Researcher: The target is a rhodanese-like domain-containing protein from Halobacteria, with this sequence: MPTEITPQEYRQRRQNGKNVQLIDIRDTEAYEEGHIPEADNIPLEELGDRAEEKEWVRNEGDEIVVACYIGETSVQAARMLEAYEGTGNATVSTMVGGYEDWSGDLKTEK

The starting nanobody is: QVQLQESGGGLVQAGGSLRLSCAASGTTGSIFLDGWYRQAPGKERELVASIFNGDHIKYADSVKGRFTISRDNAKNTVYLQMNSLKPEDTAVYYCAVIAFDPENPRNFYEYWGQGTQVTVSS

Structure prediction before any mutation:
């Protein structure tokens, strides 16, 4: 089942130089209004098609993190990505608490 | 409502084979994922094999070359062929389906079977 990671644990891993792919599964409007700067947006309903188009980290020790508003739907998205052959041996984690618990920088696209 | 029913588990000697089946009753909608997972005593449930979006197959490294996942769409059944079984394959095996309603694509449904015991004796 997907590994859980808090926003603080995620920030520590990024600060320690880990190359982590962060996926924001919120709708595009929410993403554009404020998102974690390095996050890529793949809305949940587009995940099946767009996962096949993305280049994923794949090696043991690599990490993919999925975030949503409150950390509930990201669990299912993480399970789907964990089971996709394109993610290889990467660890797929869900961000507990999601954007609601995020206290770091946000980037806007509007 | 969808129910998943596993069958084909049991006791087998090391080196033997088993074929697990997972039959779905009811309408599953559009399937994102078919998966086989297993849980040994004292361990977390782990992915064994999956079919993502109908055509992308993944295996855990520990079972590659020994296990084969397949789906029969006409029977709405997913199979796991397990060859060259080892004692470390002993676990409860669960099938799972993640599906969505194409008219409401943010509505995901996750279904799990009750599990079937596989025991491999040395």
């Amino acid at each position: 089942m997907p590994t859980e990671i808090t926003p603080q644990e995620y920030r520590q891993r990024r600060q320690n130089g880990k190359n982590v792919q962060l996926i924001d599964i919120r709708d595009t409007e929410a993403y554009e209004e404020g998102h974690i700067p390095e996050a890529d947006n793949i809305p949940l309903e587009e995940l099946g098609d767009r996962a096949e188009e993305k280049e994923w980290v794949r090696n043991e020790g690599d990490e993919i993190v999925v975030a949503c508003y409150i950390g509930e739907t990201s669990v299912q998205a993480a399970r789907m990505l964990e089971a996709y052959e394109g993610t290889g041996n990467a660890t797929v984690s869900t961000m507990v608490g999601g954007y609601e618990d995020w206290s770091g920088d946000l980037k806007t696209e509007k | 409502q969808v129910q998943l029913q596993e069958s084909g588990g049991g006791l087998v000697q090391a080196g033997g084979s088993l074929r697990l089946s997972c039959a779905a009753s009811g309408t599953t909608g559009s399937i994102f994922l078919d998966g086989w997972y297993r849980q040994a005593p004292g361990k977390e449930r782990e992915l064994v094999a999956s079919i993502f979006n109908g055509d992308h197959i993944k295996y855990a490294d520990s079972v590659k070359g020994r296990f084969t996942i397949s789906r029969d769409n006409a029977k709405n059944t997913v199979y796991l062929q397990m060859n060259s079984l080892k004692p470390e394959d002993t676990a409860v095996y669960y099938c799972a389906v993640i599906a969505f309603d194409p008219e409401n694509p943010r509505n995901f449904y996750e279904y799990w079977g009750q599990g079937t015991q596989v025991t491999v004796s040395s």

Modeller: All the structures and outcomes here come from computational predictions of the binding interface, not from measurements.

Researcher: Numbering sequentially, binder H56 in CDR2 lies against target E52, Y84 and E85 and hydrogen-bonds to E85. What does H56S do?

Modeller: Predicted binding is about the same, so the parent sequence stays. Serine keeps only the Y84 contact, while binder R106 gains one with target D27. The histidine's hydrogen bond appears dispensable here.

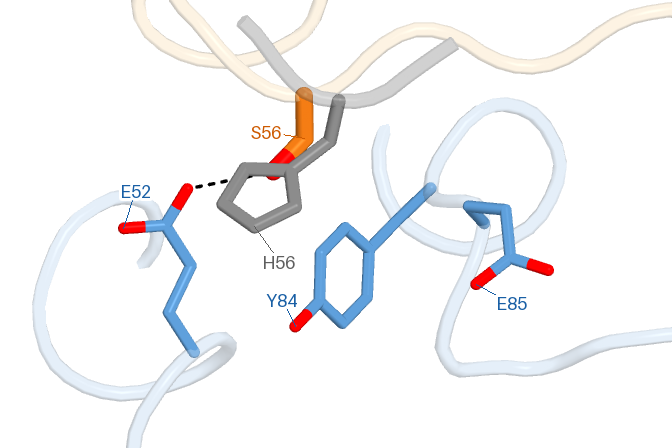
H56S, with the old side chain in gray, the new one in orange, and target E52, Y84 and E85 in blue. Dashes in these pictures mark polar contacts in a single prediction; the description keeps to bonds found in a majority of the models.

Researcher: Binder I98 in CDR3 rests against target R79 and M80. What about I98K?

Modeller: That is predicted to weaken binding greatly. No reliable bound arrangement emerges, plausibly because a nonpolar contact gives way to a positive charge beside the target's arginine.

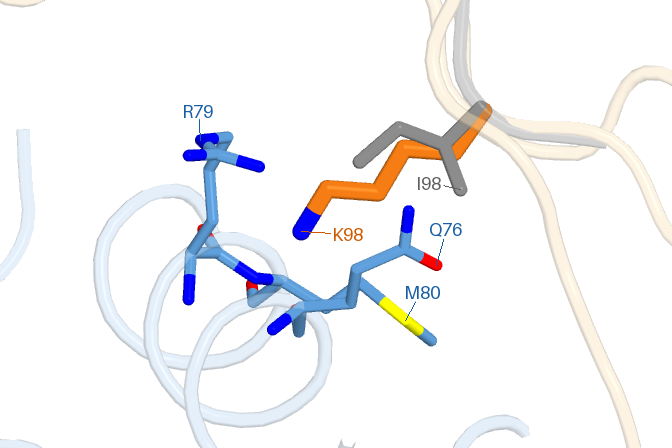
I98K laid onto the parent's pose, with target Q76, R79 and M80.

Researcher: Binder F52 in CDR2 contacts target G48, A51, M80 and Y84. How does F52Y fare?

Modeller: The modelled interaction gets much weaker, and the nanobody's placement becomes uncertain. Tyrosine adds only a hydroxyl, so this largely nonpolar patch may accommodate the extra length or polarity poorly.

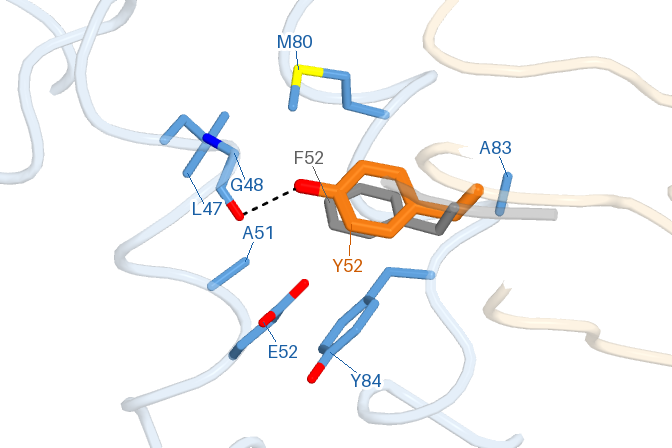
F52Y among target G48, A51, M80 and Y84.

Researcher: Suppose F52Y comes with R106A and F108L. In CDR3, R106 forms a salt bridge with target E45, and F108 touches target L44 and M80.

Modeller: Predicted binding is far weaker, with no dependable structure to inspect. F52Y alone does as much, so this says little about the other two mutations.

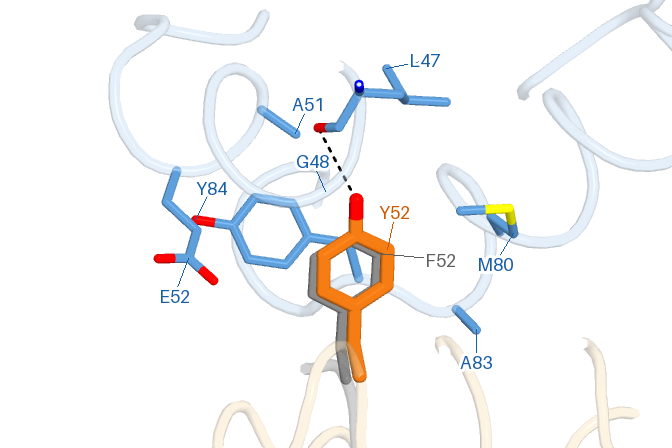
F52Y in the triple variant, beside target G48, A51, M80 and Y84.

Researcher: Binder K58 in CDR2 hydrogen-bonds to target T87 and the backbone of E82 and G88, and lies along A83, Y84 and E85. What happens with K58G?

Modeller: It is expected to hurt badly, and the complex no longer has a clear arrangement. Glycine has no side chain to make those hydrogen bonds, and its flexibility may also loosen CDR2.

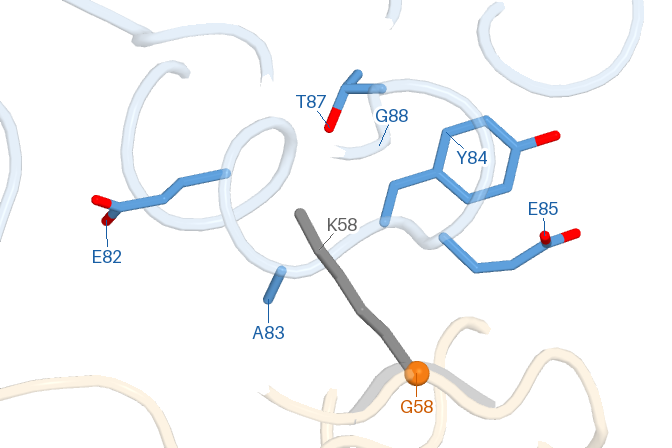
K58G laid onto the parent's pose, with target E82, A83, Y84, E85, T87 and G88.

Researcher: What about F52Y, H56S and F108L together? The original residues cover the target around M80 and Y84, out to E85 and L44.

Modeller: This variant is predicted to impair binding severely. Y52 keeps the phenylalanine's contacts, adds target E52 and hydrogen-bonds to the backbone of target L47. S56 touches target Y84, L108 meets target L44 and Q76, and binder N53 gains a hydrogen bond to target D49. The contacts don't explain the loss, though F52Y is the natural suspect. A new hydrogen bond need not repay the cost of burying a hydroxyl.

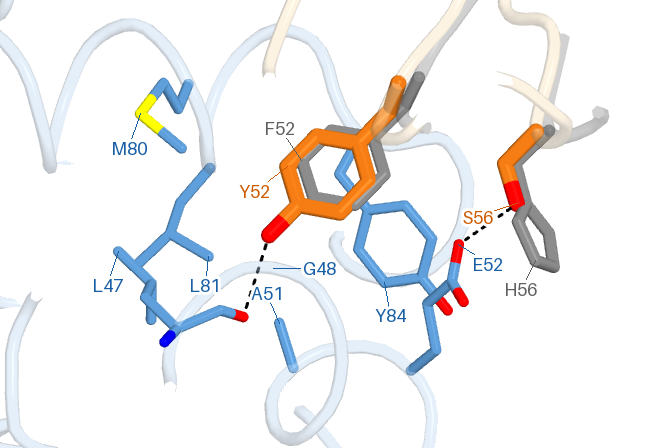
F52Y and H56S, with target L47, E52, M80 and Y84.

Researcher: Back at the lysine that bonds to target E82, T87 and G88, what does K58N do?

Modeller: Predicted binding is much weaker, and the docking is unresolved. Asparagine can donate hydrogen bonds but is short and neutral. Taken with glycine, it suggests that lysine's reach, its charge or both matter here.

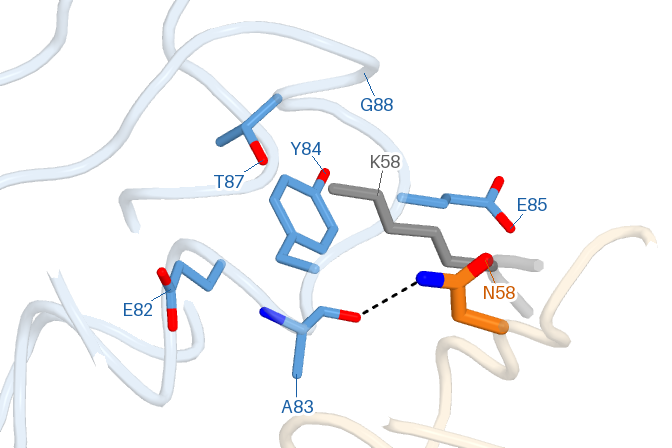
K58N near target E82, T87 and G88.

Researcher: Consider F32A, F52M and P105R. F32 in CDR1 shares target G48 and M80 with F52, while P105 in CDR3 just grazes target E45.

Modeller: The modelled interaction weakens sharply. A32 retains M80, M52 retains M80 and Y84, and R105 still only grazes E45, although binder F100 gains contact there. Losing aromatic coverage of target G48 and A51 may be responsible, but no mutation is isolated.

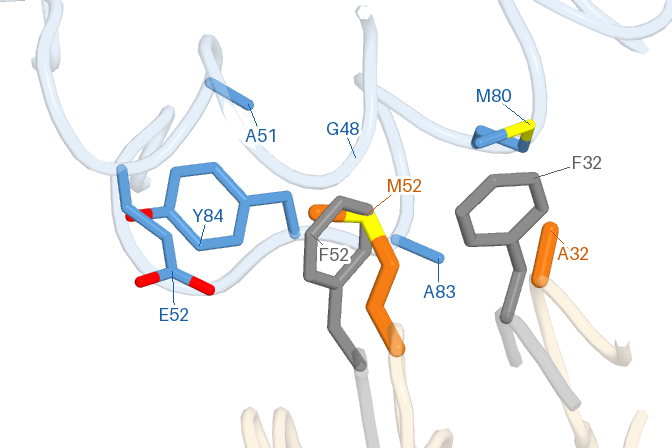
F52M and F32A, with target G48, A51, M80 and Y84.

Researcher: And F32Y, F52L and D55M? The two phenylalanines sit over target G48 and M80, and D55 in CDR2 is near the similarly charged target E52.

Modeller: Together they are predicted to weaken binding greatly, leaving no trustworthy placement. Any relief of charge repulsion seems outweighed, perhaps by losing the ring at binder position 52.

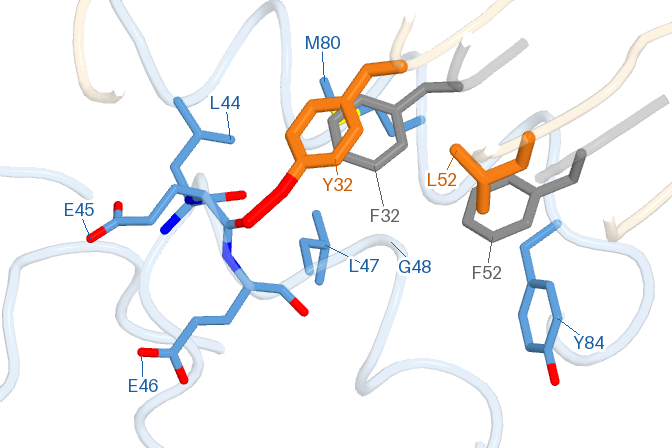
F52L and F32Y, with target L44, G48, M80 and Y84.

Researcher: What about F32N, R106G and F108L? That replaces the ring on target G48 and M80, the salt bridge to E45, and the ring on L44 and M80.

Modeller: Predicted binding is stronger, and this variant becomes the parent sequence. N32 keeps M80, G106 only brushes target L44, and L108 sits against target L44, Q76 and A77. Binder F100 gains target E45, and binder D55 is no longer close to target E52. Leucine may fit this helical surface better, and glycine may let CDR3 settle, but the credit belongs to the combination. The E45 salt bridge is evidently not required in the model.

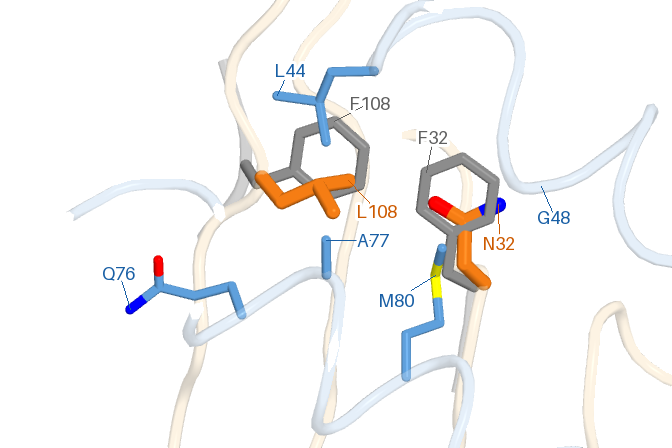
F108L and F32N, with target L44, G48, Q76, A77 and M80.

Researcher: Binder N107 in CDR3 makes only glancing contact with target L44. What does N107R do?

Modeller: It is predicted to improve binding, so it joins the parent sequence. Arginine also only skims L44, while binder F52 trades target G48 for E52. Those contacts offer no clear explanation, though longer-range attraction to this acidic target is possible.

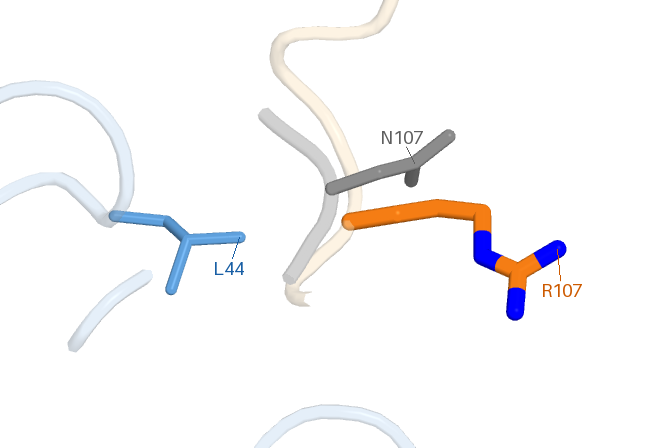
N107R beside target L44.

Researcher: Binder G106 now lightly touches target L44 and T73. How about G106P?

Modeller: The modelled interaction is essentially unchanged, and glycine stays. Proline just brushes L44. Because such a rigid residue is tolerated, glycine's flexibility is probably not what matters here.

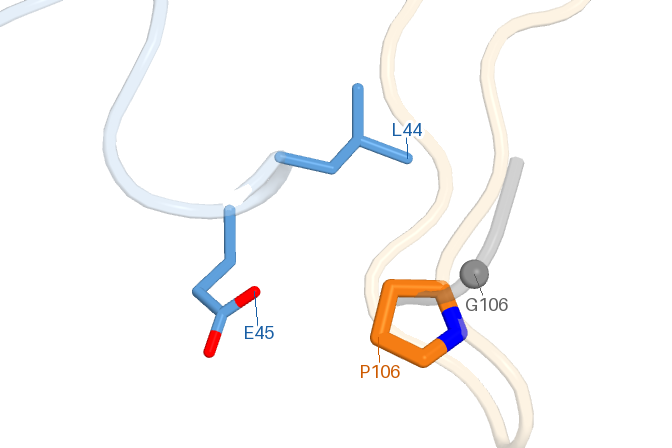
G106P near target L44 and E45.

Researcher: Take L33T, F52L and R107L. L33 in CDR1 contacts target M80 and A83, F52 contacts target A51, E52, M80 and Y84, and R107 skims target L44.

Modeller: Predicted binding is far weaker, with no settled bound structure. Shrinking two nonpolar side chains around M80 could undermine the core of the interface, though their effects can't be separated from the lost charge.

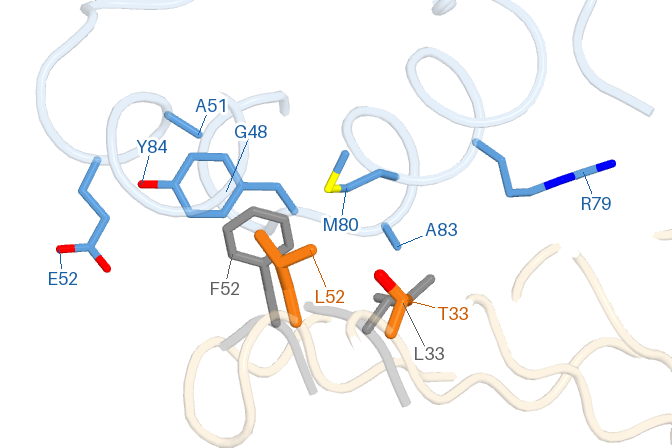
F52L and L33T, with target A51, M80, A83 and Y84.

Researcher: What of H56R, P105K and R107I? H56 now hydrogen-bonds to target E52 and E85 and touches Y84. P105 grazes target L44 and E45, and R107 grazes L44.

Modeller: This variant is expected to hurt greatly. R56 forms a salt bridge with E52 and keeps Y84 but loses E85. K105 hardly reaches E45, and I107 has no consistent partner. Binder F52, L108 and E110 also lose target E52, A77 and Q76, respectively. A poorer fit across the interface may outweigh the new charge pair.

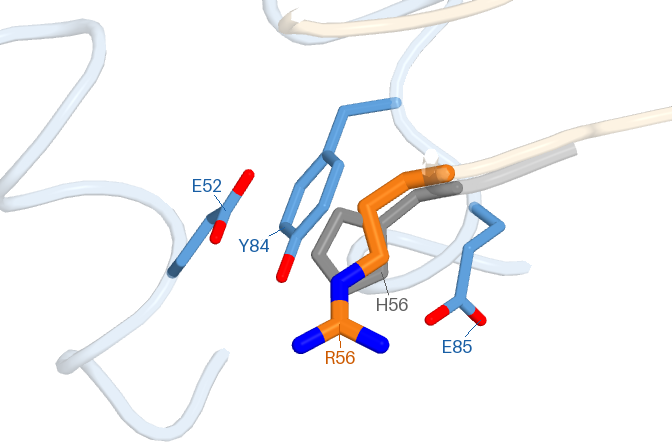
H56R with target E52, Y84 and E85.

Researcher: Binder L108 lies against target L44, Q76 and A77. What happens with L108S?

Modeller: The modelled interaction gets much weaker, and the nanobody can't be placed reliably. Small, polar serine probably leaves that patch uncovered, suggesting a need for nonpolar bulk.

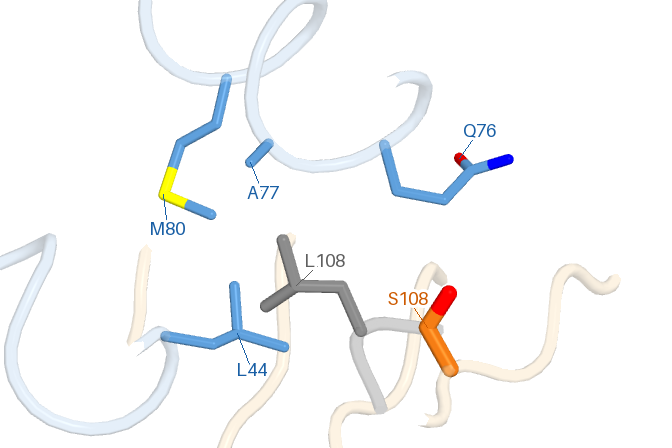
L108S with target L44, Q76, A77 and M80.

Researcher: And I98V, R107L and L108A? I98 touches target R79 and M80, R107 skims target L44, and L108 covers that same L44, Q76 and A77 patch.

Modeller: These are predicted to impair binding. V98 keeps only M80, A108 keeps only Q76, and L107 brushes target L44 and T73. Binder F52 and N53 lose target E52 and rest against G48, while binder L33 gains target R79. Trimming two nonpolar side chains likely loosens the fit, and removing the arginine may contribute.

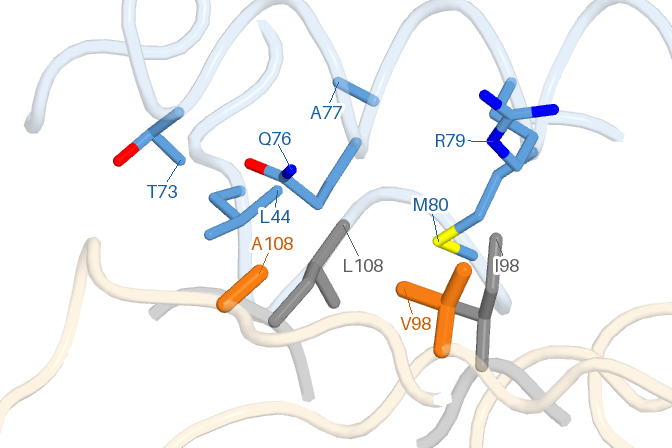
L108A and I98V, with target L44, Q76, A77, R79 and M80.

Researcher: Binder I57 in CDR2 scarcely reaches target E85. What does I57L do?

Modeller: Predicted binding hardly changes, so isoleucine stays. Leucine is just as marginal at E85. Binder H56 loses its hydrogen bond to target E52, which suggests that bond contributes little.

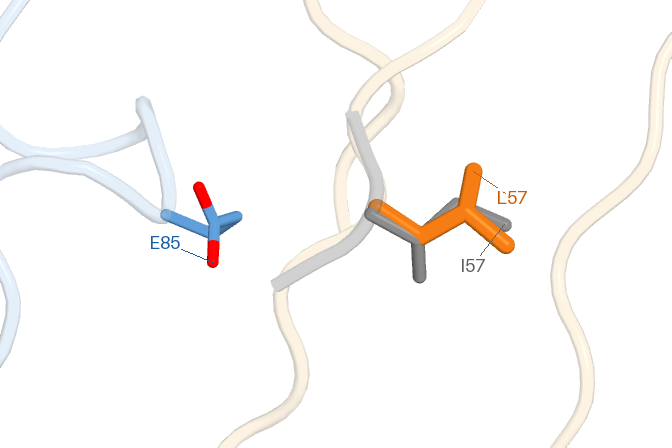
I57L beside target E85.

Researcher: How about I57Y, G106K and R107M? All three original residues touch the target lightly, I57 at E85, G106 at L44 and T73, and R107 at L44.

Modeller: The modelled interaction gets weaker. Y57 and K106 remain marginal, and M107 makes no lasting contact. Binder L108 loses target A77, binder F52 trades target E52 for G48, and binder D55 is again close to E52. That repulsion or the loss of R107 might be responsible, but neither is isolated.

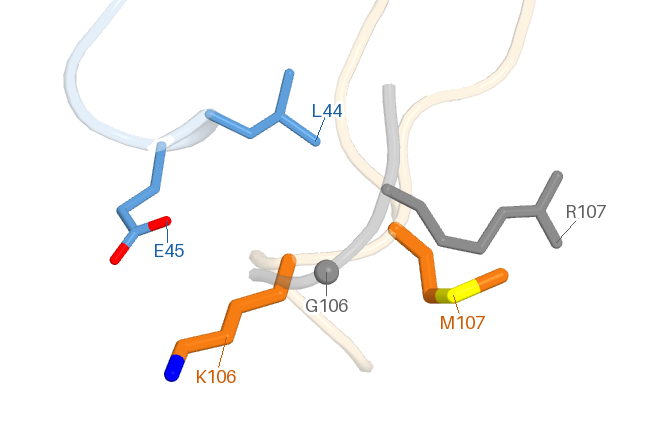
G106K and R107M near target L44 and E45.

Researcher: What does I98A do by itself, at the isoleucine that rests on target R79 and M80?

Modeller: It is predicted to weaken binding. Alanine only just reaches M80. Binder N32 loses target M80, binder L108 loses target A77, and binder F52 shifts from target E52 to G48. Isoleucine's bulk may both cover the target and support neighbouring contacts.

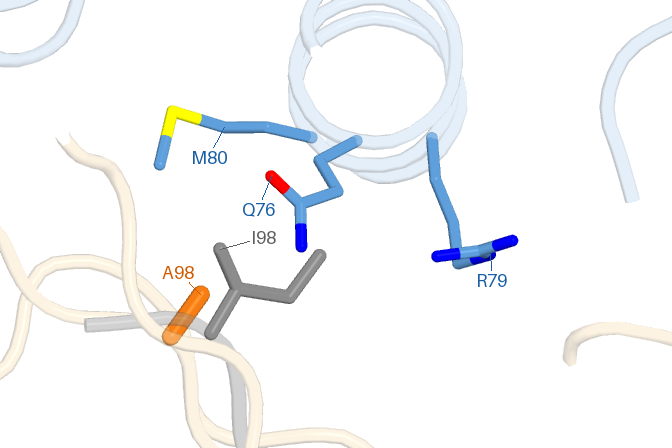
I98A with target Q76, R79 and M80.

Researcher: Which design comes out best overall?

Modeller: The one carrying F32N, R106G, N107R and F108L. Its predicted binding is far stronger than the starting nanobody's, and its interface is modelled with confidence. Its sequence is: QVQLQESGGGLVQAGGSLRLSCAASGTTGSINLDGWYRQAPGKERELVASIFNGDHIKYADSVKGRFTISRDNAKNTVYLQMNSLKPEDTAVYYCAVIAFDPENPGRLYEYWGQGTQVTVSS

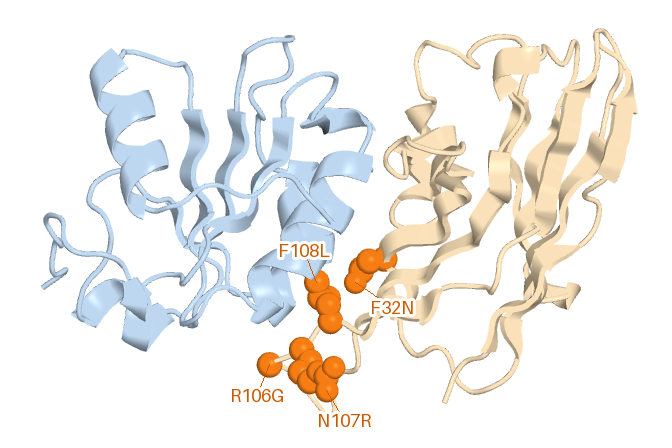
The final complex, with the target in pale blue, the binder in pale orange, and the side chains changed from the start as orange spheres.

Researcher: What does this target want from a binder?

Modeller: The predictions favor nonpolar coverage of the target helices around M80. On the binder, that means phenylalanine at 52 against target A51, M80 and Y84, isoleucine at 98 against target R79 and M80, and leucine at 108 against target L44, Q76 and A77. Binder L33 and L47 extend the coverage to target A83.

Around that core, they favor the long, positive K58, which reaches the backbone of target E82 and G88. Binder E110 forms a salt bridge with target R79, which binder Y37 and W112 also touch, and binder S50 and N53 add hydrogen bonds, though no variant tests those five residues. Arginine is favored over asparagine at binder position 107 despite little direct contact, and the smaller residues at 32 and 106 are favored as a set with L108. There is room for serine at 56, leucine at 57 or proline at 106.

The predictions argue against shortening K58, putting lysine or alanine at 98, or putting serine at 108. Every variant that replaces F52, even with tyrosine, has much weaker predicted binding. Keeping the nonpolar fit appears to matter more than adding a hydrogen bond or salt bridge.